# Side-chain substitutions in a minibinder against Nisaea dihydroneopterin aldolase

The starting design was a 72-residue, three-helix minibinder that lay against a largely helical surface of dihydroneopterin aldolase from Nisaea. All structures and effects on binding described here were computed by structure prediction, not measured in the laboratory.

Target sequence: MARDRIGDNVTSLDVVRESAANPERQPSYTVKIRDLVLNMFIGVHEFEKAKPQRVKVSVELTLDYPEEGIGNHYSRVFCYETFIGRIRMIAEAGHVLLVEGFAERICDLAFDDRRIRAVKVEVEKLDIFSDAAGVGTLIEKFRPQD

Starting design: GLSKAEEKEMRRLLAEMKKEMKAEDYDAVLALPREFEKKFGGKNLAAYAPEIEKFYKDLVDIHLDNYDKDNQ

Predicted structure:
Amino acid sequence: MARDRIGDNVTSLDVVRESAANPERQPSYTVKIRDLVLNMFIGVHEFEKAKPQRVKVSVELTLDYPEEGIGNHYSRVFCYETFIGRIRMIAEAGHVLLVEGFAERICDLAFDDRRIRAVKVEVEKLDIFSDAAGVGTLIEKFRPQD
Amino acid sequence: GLSKAEEKEMRRLLAEMKKEMKAEDYDAVLALPREFEKKFGGKNLAAYAPEIEKFYKDLVDIHLDNYDKDNQ
């Protein structure tokens, strides 16, 4: 009796600590914006400063799944209409120098919503090479720790 | 830039989006960004960018407030 550990309390505590420390075990869901095409001024070439070109944006947002579920509660989902509006505002606010900078700014917008765990952004110029479907970047970011 | 009439309409739509998000009228919240794009898409909005960005950030905050209330 005195040599027995108080039994399974260690196991229960370890499970609780593991669940709290392991984000891969927390439920999540994904919002996808696929192939949003923008007509915008972007790039470093002089001909790119002279007229807009087609830019394709794809976004994948990973959000914490609400413990009470989503159901029909719009407050519990990400508002992609507002988010797309913010992306369009970047495109319409003037010349953007780099596709990488555009992708970074889109990531930063996403993290204004604290429910977002991670964001993946793909930005491609569609008109720069006649023999390529697109050229651009893919950036993935995770929410910084507090 | 925008004419004075266009500036007024832009600000009216932005204010309406905030109002309807706060009222949780999500049919309006979904429709108003599309109306904004229809009226102002392709226009040079650079002079208004800080104002519009602050406004969209306010919308995110209002939506999160709605989320917080719904989870109590």

Binder helix 3 supplied most of the interface, running from Ile52 on target Met89, through His63 near target Tyr74, to Asp68 and Asp70, which paired with target Arg114 and Arg76. From helix 2, Tyr26 and Leu30 rested on target Tyr74, and Glu37 paired with target Arg88.

Each variant was compared with the template from which it was made, the best design up to that point. Residues belong to the binder unless assigned to the target.

## 1. Val29→Tyr and Tyr56→Phe

Val29→Tyr and Tyr56→Phe together gave a predicted gain, and the variant became the template. In helix 2, Val29 had only grazed target Cys79, whereas the longer tyrosine hydrogen-bonded to target Thr82. In helix 3, Phe56 stayed on target Gly85 and Arg86 but exchanged Thr82 for Met89, a plausible partner for a nonpolar ring. Either substitution could have been responsible.

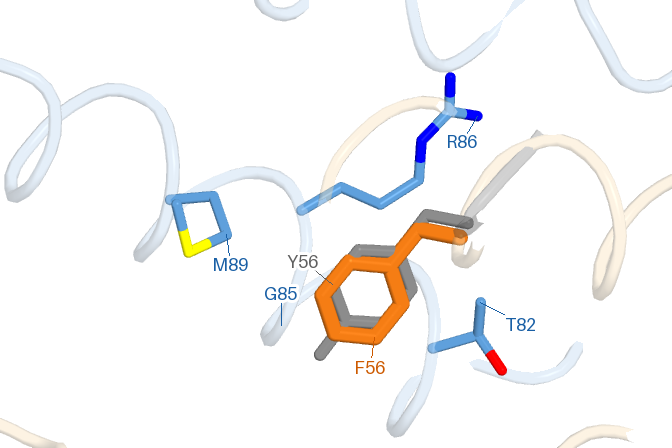
Tyr56→Phe beside target Thr82, Gly85, Arg86 and Met89, with the old side chain gray, the new one orange and target residues blue. Each close-up shows one of several predicted models, with close polar atoms joined by dashes; the text goes by what most predictions agree on, which may be fewer bonds.

## 2. Glu53→Trp and Phe56→Tyr

Combining Glu53→Trp with Phe56→Tyr led to a predicted loss. Trp53 lay against target Met89, Ile90 and Leu109 but gave up the glutamate's salt bridge to target Arg86, while Tyr56 lost touch with target Met89. The new hydrophobic contacts apparently did not compensate.

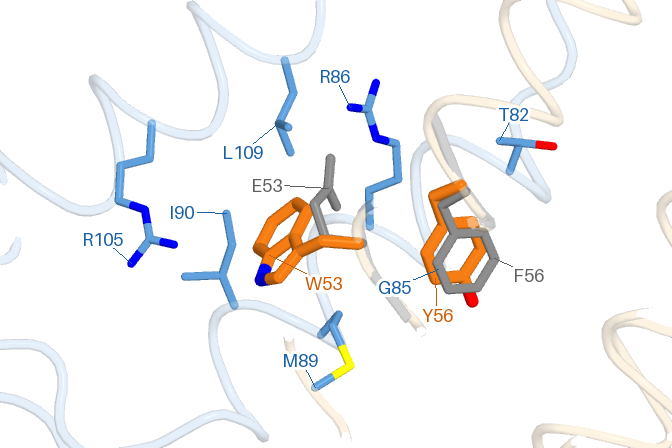
Glu53→Trp and Phe56→Tyr near target Arg86, Met89, Ile90 and Leu109.

## 3. Glu53→Asp

Glu53→Asp left predicted binding essentially unchanged and was not adopted. The shorter acid still paired with target Arg86 and no longer sat close to the like charge of target Asp112. The site seemed to accept either length of carboxylate side chain.

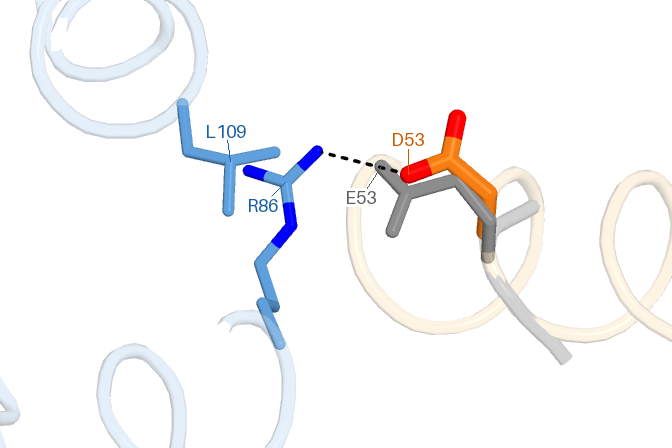
Glu53→Asp with target Arg86 and Leu109.

## 4. Leu30→Phe and Lys57→Ala

A predicted loss followed Leu30→Phe with Lys57→Ala. Phe30 kept the leucine's contact with target Tyr74 but not with Glu81. In helix 3, Lys57 had rested on target Asp112, whereas alanine merely brushed target Arg86. Poorer packing at either site, or removal of a positive charge beside an acid, may have contributed.

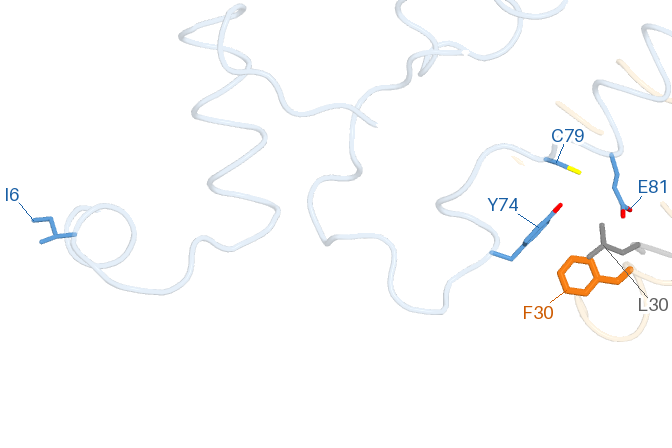
Leu30→Phe among target Ile6, Tyr74, Cys79 and Glu81.

## 5. Tyr29→Val and Ile52→Tyr

Tyr29→Val with Ile52→Tyr caused a large predicted loss. The binder could not be placed reliably, so its new contacts were unknown. Valine could not preserve the hydrogen bond to target Thr82, and tyrosine may have been too bulky where Ile52 had met target Met89.

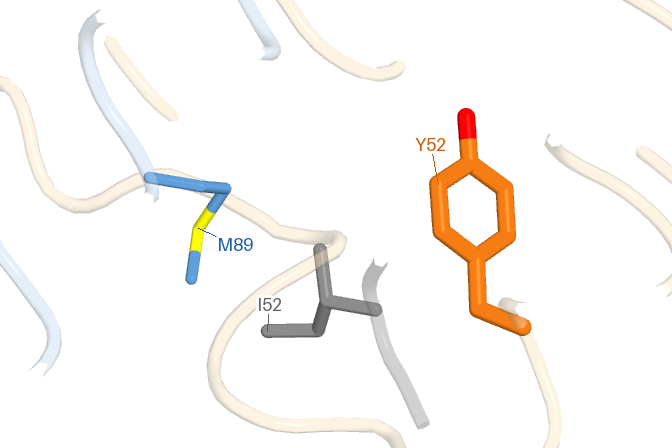
Ile52→Tyr beside target Met89, with the variant superimposed on the template's pose.

## 6. Asn44→Ser and Leu64→Ile

The variant carrying Asn44→Ser and Leu64→Ile showed a predicted loss. Loop position 44 remained at the fringe of target Glu92. In helix 3, Leu64 had touched target Asp113 and Arg115, but isoleucine reached only Asp113, suggesting that the position of the side-chain branch mattered.

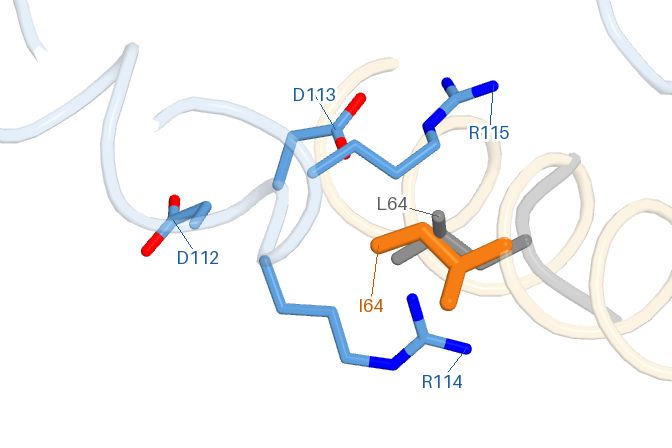
Leu64→Ile next to target Asp112, Asp113, Arg114 and Arg115.

## 7. Ala23→Glu and Gly42→His

Ala23→Glu and Gly42→His produced a predicted loss. Position 23, in helix 1, had no persistent target contact in either form, and His42 lost the glycine's faint contact with target Glu92. The contacts explained little, although the loop may have needed glycine's backbone freedom.

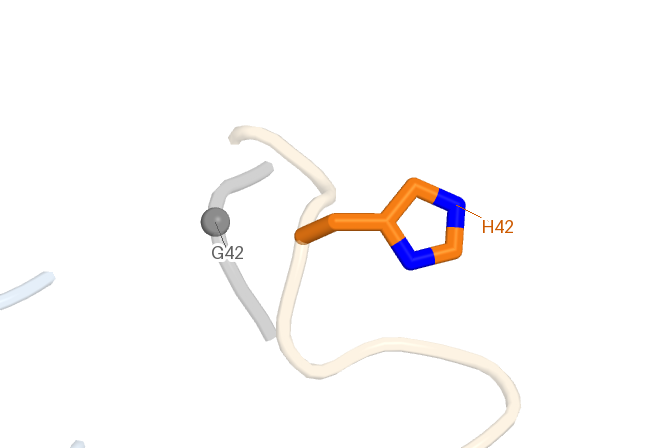
Gly42→His, with no target residue near enough to be drawn.

## 8. Asp27→Glu, Ile52→Leu and Phe56→Ile

The predicted loss from Asp27→Glu, Ile52→Leu and Phe56→Ile was large. No dependable binding arrangement emerged. In the template, Asp27 of helix 2 had no lasting target contact, while Ile52 and Phe56 both met target Met89. Reshaping this pair and removing its ring probably disrupted the hydrophobic center of the interface.

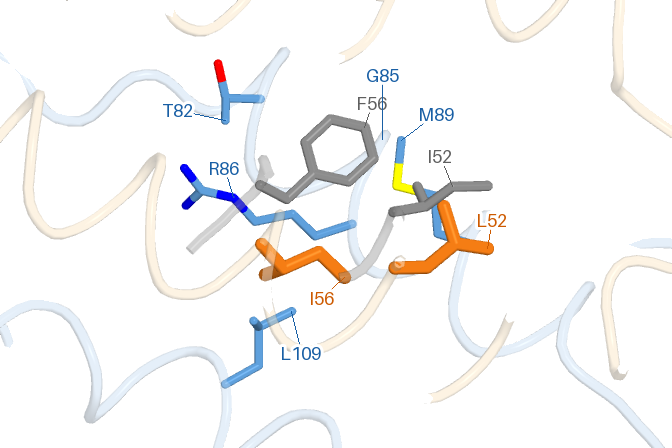
Ile52→Leu and Phe56→Ile near target Thr82, Gly85, Arg86 and Met89.

## 9. Asn66→Tyr and Asp68→Ala

Pairing Asn66→Tyr with Asp68→Ala in helix 3 brought a large predicted loss. The binder's position became uncertain. Alanine could not maintain the salt bridge from Asp68 to target Arg114, and tyrosine added bulk where Asn66 had skimmed target Ser75. Either might have unsettled this end of the helix.

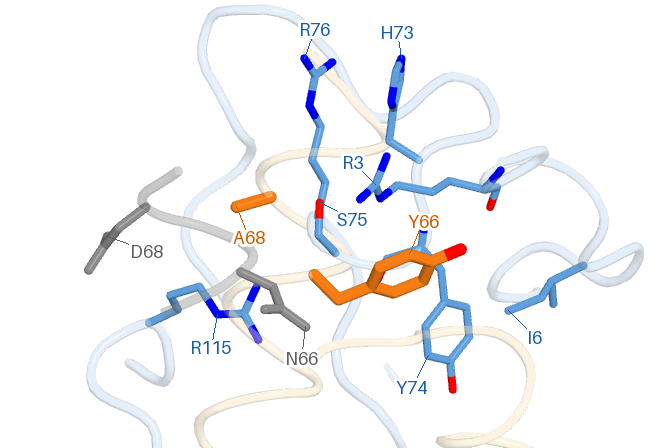
Asn66→Tyr and Asp68→Ala, overlaid on the template's pose, near target Tyr74, Ser75, Arg76 and Arg115.

## 10. Asn71→Ser

Asn71→Ser yielded a predicted gain and entered the template. Near the end of helix 3, asparagine had made glancing contact with target Glu68 and Arg76, and serine retained only that with Glu68. No new interaction accounted for the result.

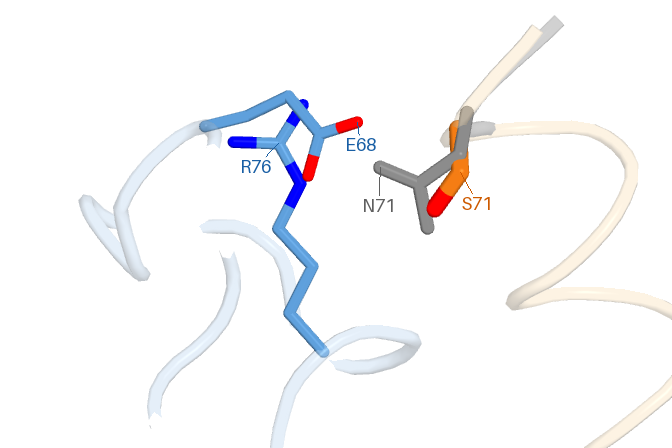
Asn71→Ser with target Glu68 and Arg76.

## 11. Glu37→Gln

Glu37→Gln was predicted to be roughly neutral, so the template stood. Glutamine still lay against target Arg88, giving up the salt bridge but also removing a negative charge near target Glu92. The lost attraction and the relieved repulsion may have cancelled.

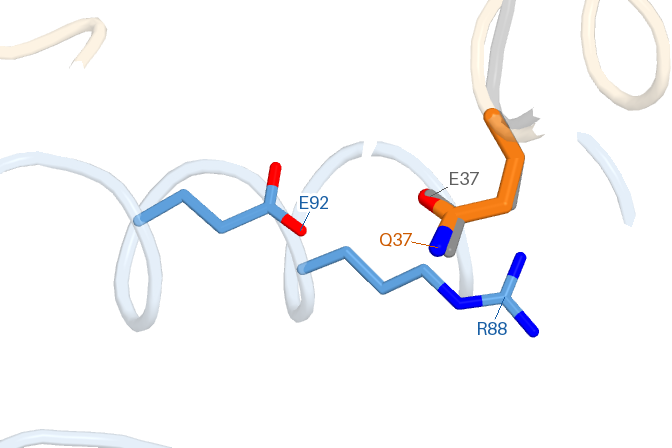
Glu37→Gln beside target Arg88 and Glu92.

## 12. Leu45→Trp

Leu45→Trp resulted in a predicted loss. This loop leucine had touched target Met89 and formed a main-chain hydrogen bond with target Glu92. Tryptophan contacted both without that bond, and Ala46 left target Ala93, suggesting that the large ring displaced the loop. Farther away, His63 switched its hydrogen bond from the backbone of target Tyr74 to that of Val77.

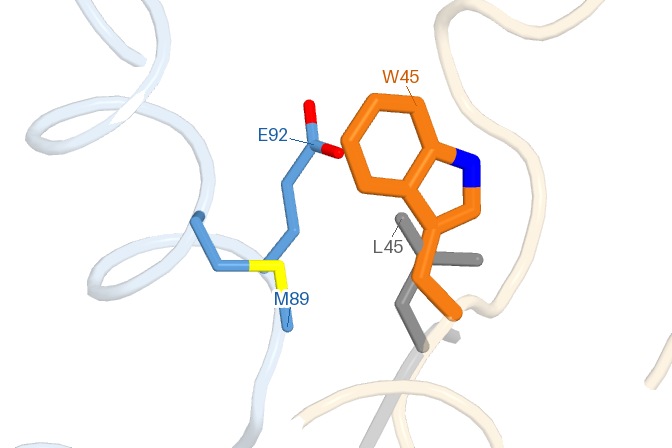
Leu45→Trp against target Met89 and Glu92.

## 13. Ala49→Arg

With Ala49→Arg in helix 3, the prediction was a loss. Alanine had lightly touched target Met89 and Ala93. Arginine pressed against the latter but brought its charge near target Arg105, a likely source of repulsion. The salt bridge from Glu37 to target Arg88 also disappeared, although His63 gained a hydrogen bond to the backbone of target Val77.

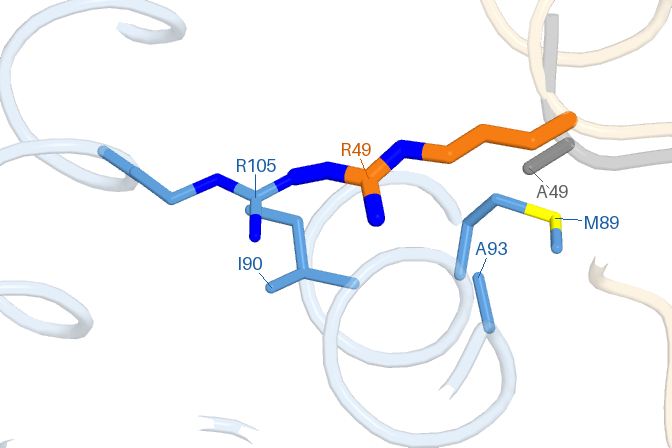
Ala49→Arg among target Met89, Ile90, Ala93 and Arg105.

## 14. Leu14→Met

Leu14→Met made no appreciable difference to predicted binding and was not kept. Neither residue engaged the target steadily from helix 1. Elsewhere, His63 bonded to the backbone of target Val77, and Asp70 traded its salt bridge with target Arg76 for a backbone hydrogen bond, apparently with little net effect.

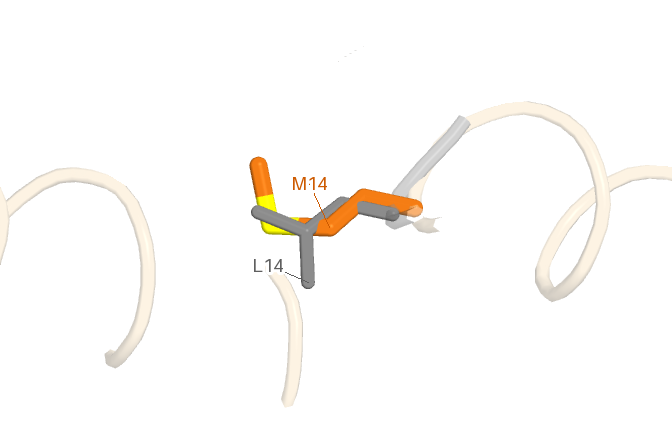
Leu14→Met, with no target residue within drawing range.

## 15. Ala49→Arg and Ile52→Leu

Ala49→Arg together with Ile52→Leu registered a predicted loss. Arg49 again approached target Arg105. Leu52 maintained contact with target Met89, which gained Glu53 as a binder partner and lost Leu45. Because Ala49→Arg alone had fared similarly, no separate cost could be assigned to the leucine.

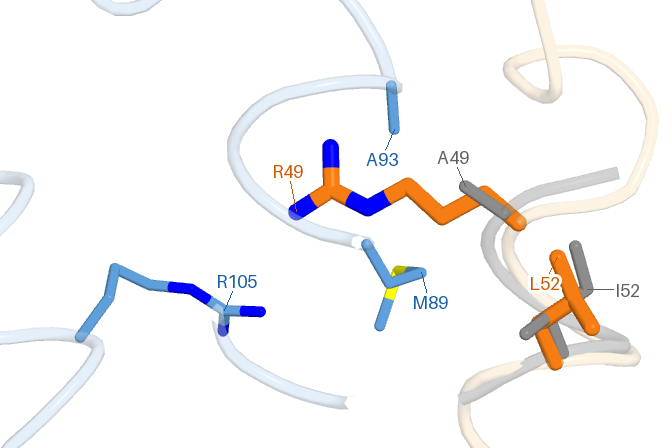
Ala49→Arg and Ile52→Leu with target Met89, Ala93 and Arg105.

## 16. Ile52→Trp

On its own, Ile52→Trp incurred a large predicted loss. Tryptophan still touched target Met89, but Glu37 lost both its packing and its salt bridge with target Arg88. The bulky ring may have wedged helix 2 away, and a hydrogen bond gained between His63 and the backbone of target Val77 did not make up the difference.

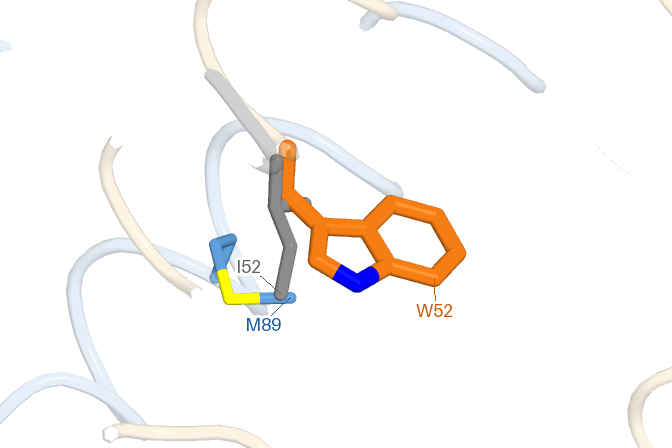
Ile52→Trp against target Met89.

## 17. Glu24→Gln, Pro33→Met and Glu37→Gln

Glu24→Gln, Pro33→Met and Glu37→Gln delivered a predicted gain, and all were retained. Loop residue Gln24 newly brushed target Ser75, Met33 lost the proline's marginal contact with target Glu81, and Gln37 only grazed target Gly85 and Arg88, without the salt bridge. His63 moved its hydrogen bond from target Tyr74 to Val77, Asp70 exchanged its salt bridge with target Arg76 for a backbone hydrogen bond, and Val60 left target Asp113.

These contacts offered no clear explanation. Replacing proline may have stabilized helix 2, and Glu37→Gln alone had been neutral, but no variant isolated the other two substitutions.

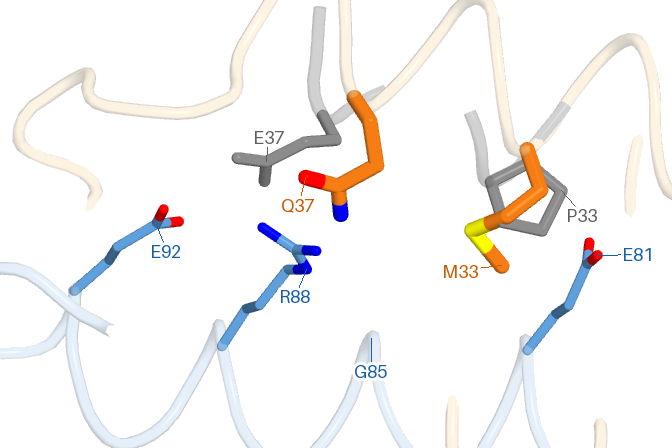
Pro33→Met and Glu37→Gln near target Glu81, Gly85, Arg88 and Glu92.

## The resulting design and the target's preferences

Variant 17 was the best overall, with a large predicted gain over the start. It carried Glu24→Gln, Val29→Tyr, Pro33→Met, Glu37→Gln, Tyr56→Phe and Asn71→Ser.

Final design: GLSKAEEKEMRRLLAEMKKEMKAQDYDAYLALMREFQKKFGGKNLAAYAPEIEKFFKDLVDIHLDNYDKDSQ

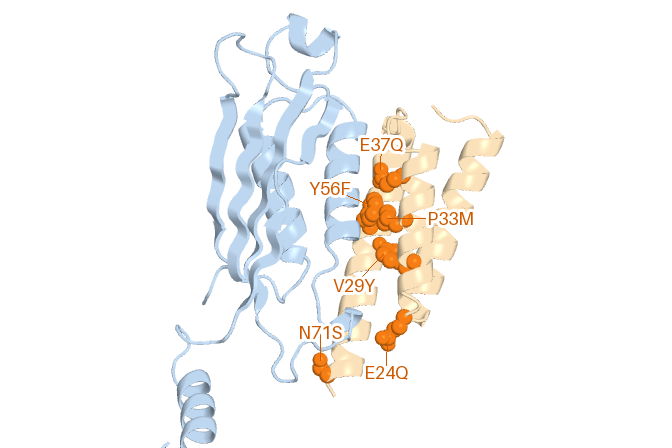
The whole final complex, with the target pale blue, the binder pale orange and side chains that differ from the start as orange spheres.

The predictions favored medium-sized aliphatic side chains, Leu45 and Ile52, on target Met89, alongside the combination of Phe56 over target Gly85 and Arg86 and Tyr29 hydrogen-bonded to target Thr82. Tyr26, Leu30 and His63 covered target Tyr74, and Leu64 and Tyr67 met target Arg115. Acids faced target arginines, with Asp68 at Arg114 and Glu53 at Arg86 or, in the final design, Arg105. Position 53 also accepted aspartate, position 37 needed no charge, and position 71 favored serine over asparagine.

The clearest features to avoid, by prediction, were tryptophan at position 45 or 52 and arginine at 49. Evidence from combined substitutions also argued, less directly, for keeping Leu30, Gly42, Lys57, Leu64, the ring at 56 and the acids at 53 and 68.